Scientist: How does a small helical binder grip a surface where greasy side chains lie among acidic ones? That is the problem at this site on the sporulation and cell division protein SsgA, from Nocardioidaceae.

The target sequence is MARVVVDTAGWIRGETDAETVEVQMRYDPADPLAVTLAVRGPQGEDTWVFGRDLLADGLRSMVPVGEGAVQVQATSVLTEVSRADSSGAVTVLRLPWWNTREFIRLSQSEVPRGRELCDVDSWVTALTATQEP

The starting binder is MKEKIEALQKDILKNAKELKKDVKEFRQGKSVMPPDESLEEIRAMYATVKKGVAELKELIAKAQ

Colleague: It has to cover the nonpolar parts without stranding charges away from water. All structures and outcomes here are computed, not measured, so real binding may differ.

Scientist: Take the binder mutant G29Q/R43M/Y46S. G29 grazes target E67 and G68, R43 pairs with target D31, and Y46 lies against target L117, D119 and V120, hydrogen bonding to D119.

Colleague: The predicted effect is negative, and no reliable binding arrangement emerges. Losing the salt bridge, the aromatic ring or glycine's loop flexibility could each be responsible.

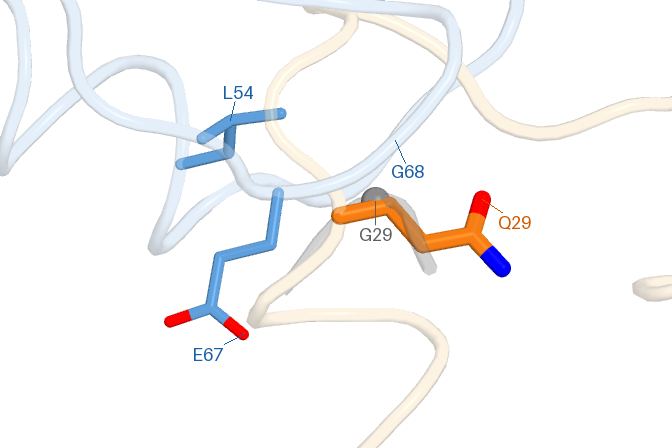
G29Q near target L54, E67 and G68, with the old side chain gray, the new one orange and target residues blue. In every panel, a dashed line is a polar contact in that particular model; the text counts only contacts that most of the models share.

Scientist: Back on the starting design, what about Q9K/A16I? Q9 touches target L127 and hydrogen bonds to T130, while A16 only skims target V120 and V124.

Colleague: That is a predicted gain, making it the best design so far. K9 keeps the L127 contact without the hydrogen bond, and I16 rests against both valines. Binder L13 trades target V124 for T128. Fuller nonpolar contact may help, but neither change is isolated.

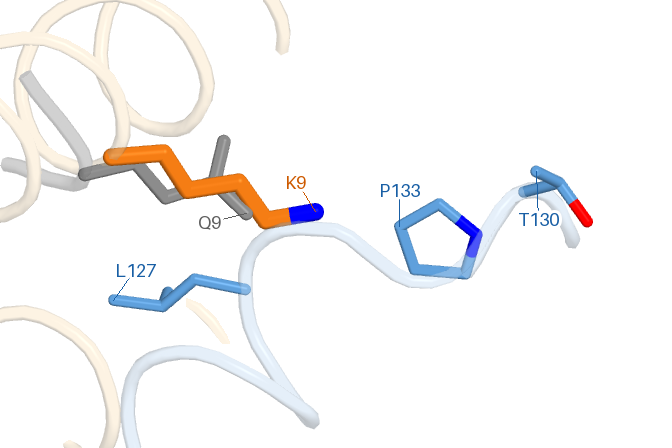
Q9K with target L127, T130 and P133.

Scientist: Next is K20Y. The lysine forms a salt bridge with target D121.

Colleague: This mutant is predicted to bind far more tightly, and it is carried forward. Y20 covers target L117, V120 and V124 while hydrogen bonding to D121. Tyrosine probably suits this mixed patch because its ring buries nonpolar surface and its hydroxyl can still partner an acid.

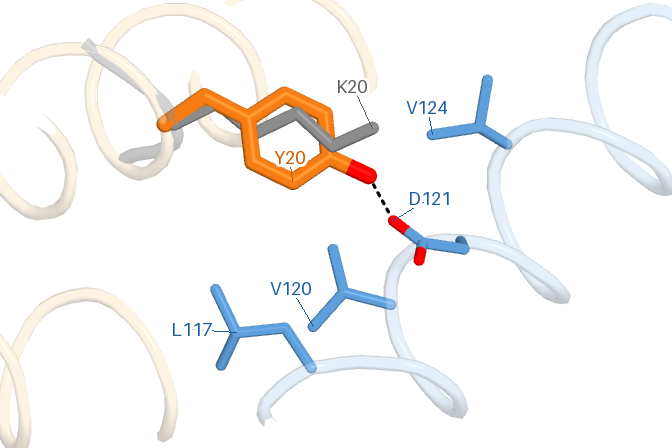
K20Y with target L117, V120, D121 and V124.

Scientist: And L19W, where the leucine touches target V120?

Colleague: It is predicted to be severely damaging, so L19 stays. The binder has no dependable placement, perhaps because tryptophan is too bulky for the space beside V120.

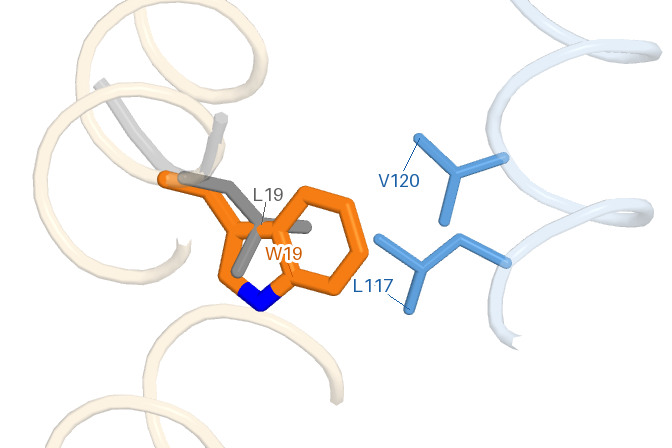
L19W with target L117 and V120.

Scientist: How does K4Q/V53I fare? K4 has no lasting target contact, and V53 meets target W123.

Colleague: The pair is predicted to be tolerated, without advantage, and is not kept. Q4 stays clear of the target and I53 still meets W123, so the extra carbon seems to add little.

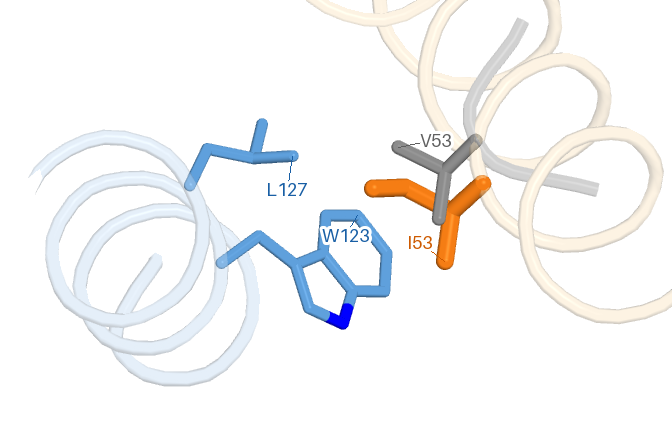
V53I with target W123 and L127.

Scientist: What happens with F26E? The ring sits against target L33, A34, F50 and G51.

Colleague: Predicted binding is weaker, so F26 remains. Glutamate makes no persistent contact, and binder G29 loses its backbone hydrogen bond to target G68. A carboxylate is presumably a poor substitute for a ring on this nonpolar patch.

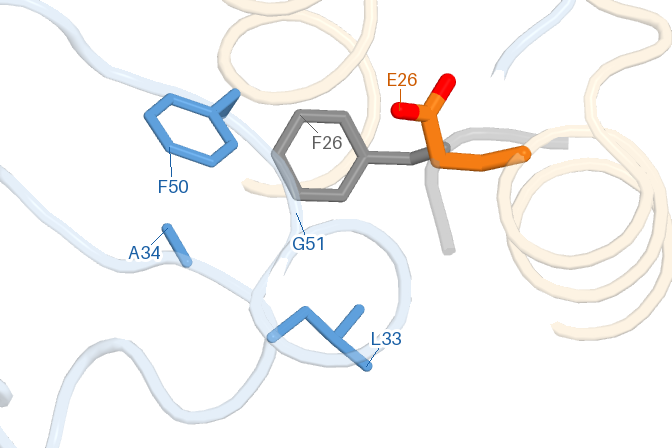
F26E with target L33, A34, F50 and G51.

Scientist: Consider R27F. The arginine lies against target D53 and forms salt bridges with D53 and E116.

Colleague: A large predicted loss rules that out. No convincing complex forms, likely because phenylalanine offers those acids neither a positive charge nor hydrogen bonds.

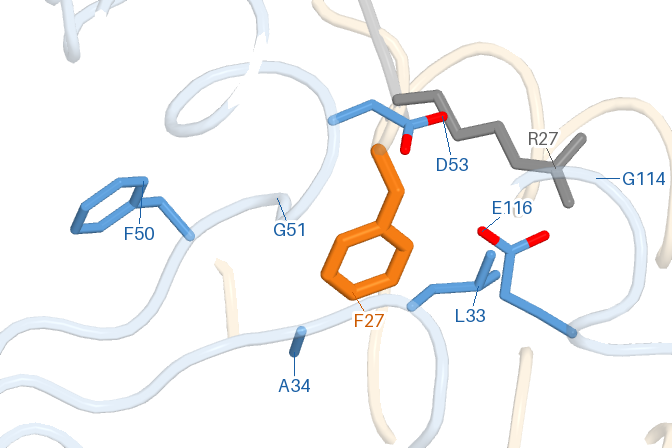
R27F with target residues including L33, D53 and E116.

Scientist: What about E6K/D36E/A44R? None of the original residues touches the target consistently.

Colleague: The predicted effect is positive, and this becomes the best design so far. E36 reaches target V49, while K6 and R44 stay off the interface. The longer side chain may help, as may added positive charge facing an acidic target, but their shares are unknown.

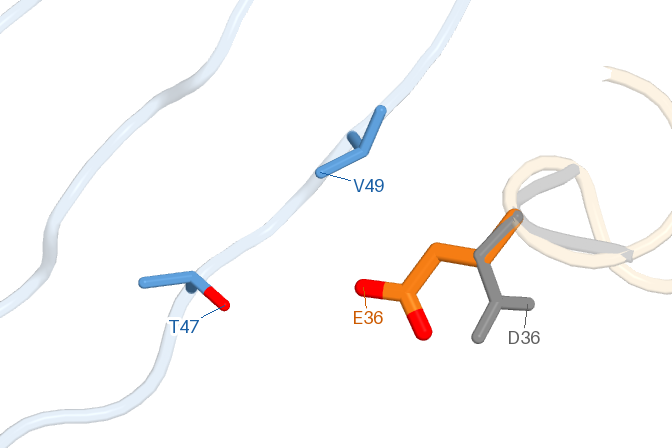
D36E with target T47 and V49.

Scientist: Now F26M, again replacing the ring that touches target L33, A34, F50 and G51.

Colleague: It is predicted to bind much more weakly and is dropped. M26 holds no stable contact, and the binder's G29 and K30 lose their links to target G68 and E67. Since methionine is nonpolar too, the patch seems to need the ring's flat, rigid shape.

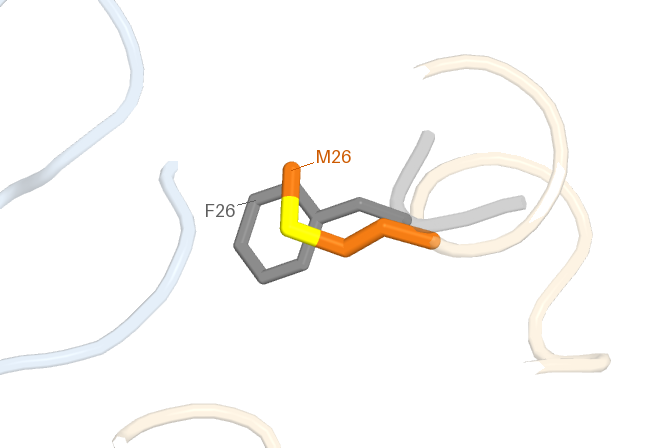
F26M in close-up, with no target residue near enough to be drawn.

Scientist: And L19V/F26M/R27I? L19 touches target V120, F26 covers that same patch, and R27 contacts target L33 and pairs with D53 and E116.

Colleague: Together they are predicted to be very harmful, and none is adopted. The binder's position becomes uncertain. F26M alone could account for that, and R27I removes the charge pairing, so we learn little about L19V.

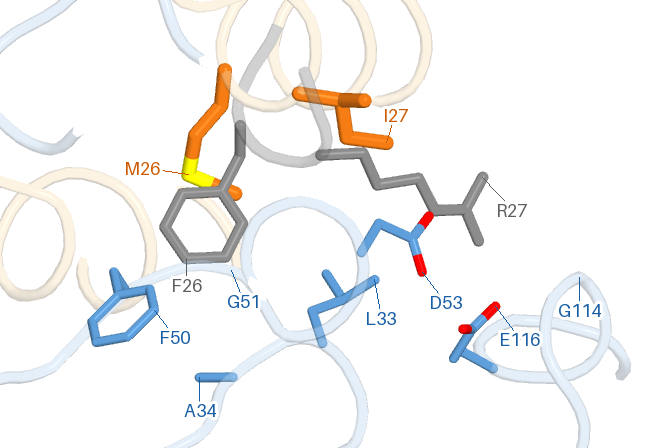
R27I and F26M with target residues including L33, F50, D53 and E116.

Scientist: Take R43K/V49I/V53I. R43 pairs with target D31, and both binder valines touch target W123.

Colleague: The prediction is essentially unchanged, so the best design so far stands. K43 keeps the salt bridge and both isoleucines meet W123. These similar side chains apparently do the same jobs.

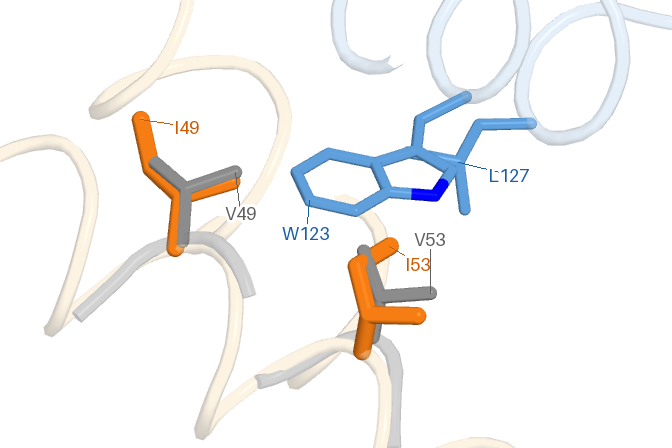
V53I and V49I with target W123 and L127.

Scientist: What does R43K do alone to that pairing with target D31?

Colleague: It is predicted to be harmless but no better, and R43 stays. Lysine preserves the salt bridge, though binder P35 loses touch with target F50. Either positive side chain seems adequate.

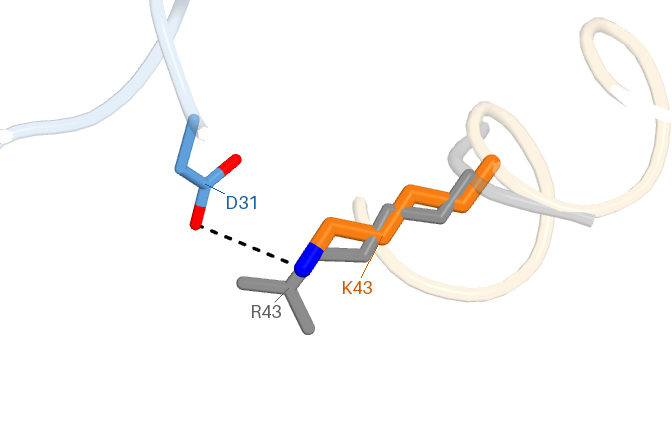
R43K with target D31.

Scientist: Then I12E/I16N/R43K? I12 touches target L127, I16 touches target V120 and V124, and R43 pairs with target D31.

Colleague: The predicted loss is large, so the mutant is set aside. No trustworthy pose remains. As R43K alone is neutral, the likely cause is placing polar groups against the target's nonpolar helix face, at either position or both.

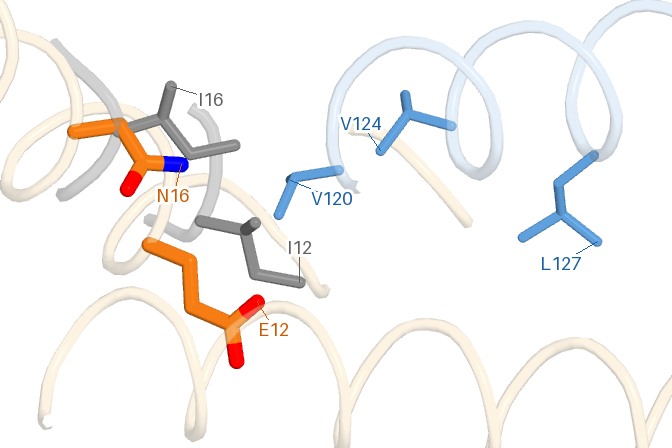
I16N and I12E with target V120, V124 and L127.

Scientist: How about I16A/L56R? I16 rests on target V120 and V124, and L56 just brushes target L127.

Colleague: There is no clear predicted difference, and neither change is kept. A16 hardly reaches the valines, but R56 lies against L127, binder K9 hydrogen bonds to that residue's backbone, and binder L13 regains target V124. These contacts may compensate, or bulk at position 16 may matter little.

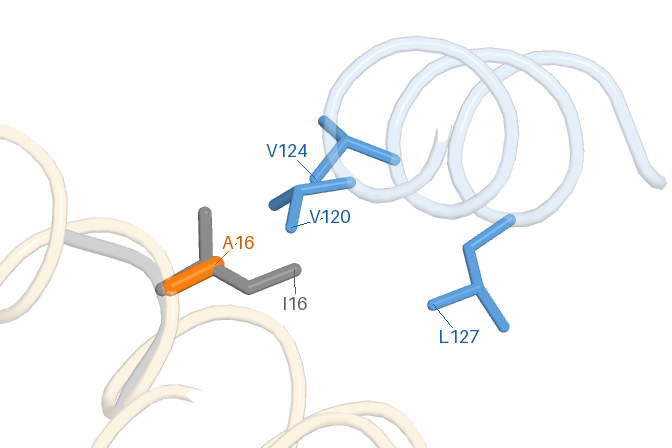
I16A with target V120, V124 and L127.

Scientist: Next, E25L/G52S/I60E, where none of the old residues has a regular target contact.

Colleague: This is predicted to be advantageous and becomes the best design so far. The new residues also stay off the target, so contacts don't explain it. Replacing a helical glycine might steady the binder, but that is conjecture.

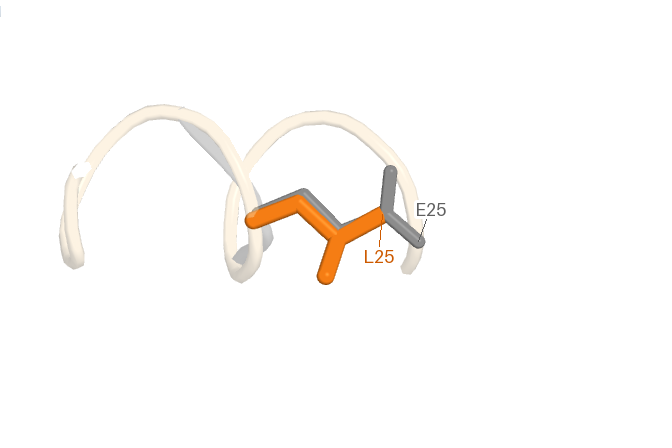
E25L in close-up, with no target residue near enough to be drawn.

Scientist: And Y20V/R27H/P35I? Y20 covers target L117, V120 and V124 and hydrogen bonds to D121. R27 touches target L33, pairs with D53 and E116, and shares a backbone hydrogen bond with L54. P35 touches target F50.

Colleague: The predicted effect is strongly negative, and the changes are discarded. V20 only grazes V120. H27 still touches L33 and D53 but lacks the salt bridges and backbone bond, while I35 meets target V49 and F50. The losses at positions 20 and 27 probably outweigh that added contact, though no change is isolated.

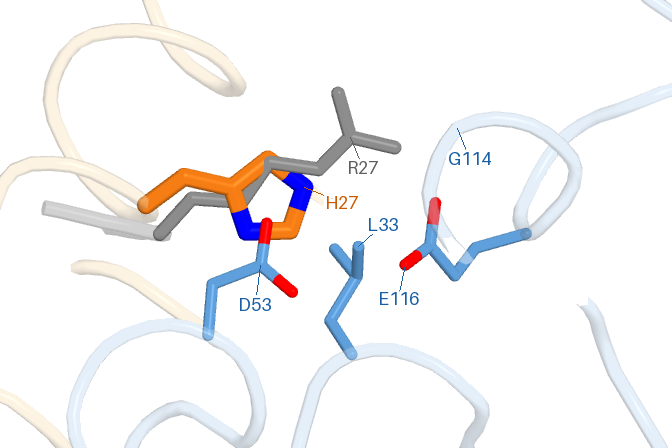
R27H with target L33, D53, G114 and E116.

Scientist: Which design comes out best overall?

Colleague: The one carrying E6K/Q9K/A16I/K20Y/E25L/D36E/A44R/G52S/I60E. It is predicted to bind far more tightly than the start, with a confidently modelled interface.

Its sequence is MKEKIKALKKDILKNIKELYKDVKLFRQGKSVMPPEESLEEIRRMYATVKKSVAELKELEAKAQ

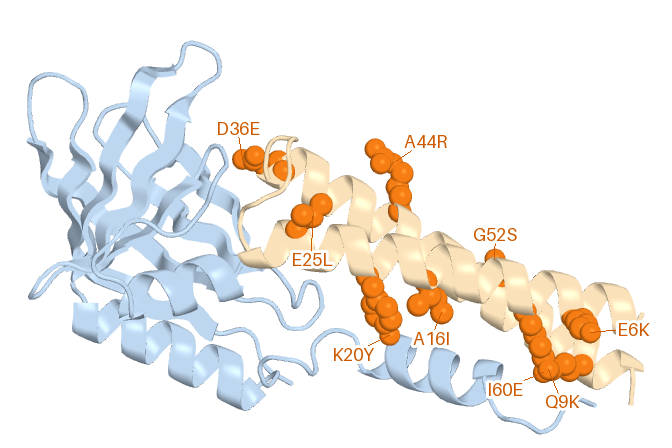
The final complex, with the target pale blue, the binder pale orange and side chains that differ from the start as orange spheres.

Scientist: So what does this target want from a binder?

Colleague: The predictions favor two aromatic anchors: binder Y20, spanning target L117, V120 and V124 while bonding to D121, and binder F26, against target L33, A34, F50 and G51. They favor arginine at binder position 27 for target D53 and E116, and accept arginine or lysine at 43 for target D31.

Along the target's helix from V120 to L127, they favor nonpolar binder residues at 12, 16 and 19. Valine or isoleucine serves at binder positions 49 and 53 against target W123. Binder Y46 and G29, which bond to target D119 and to the E67 and G68 backbone respectively, look worth keeping, though neither is changed alone.

The predictions argue against tryptophan at 19, giving up the ring at 26, removing the charge at 27, and making 12 and 16 polar together.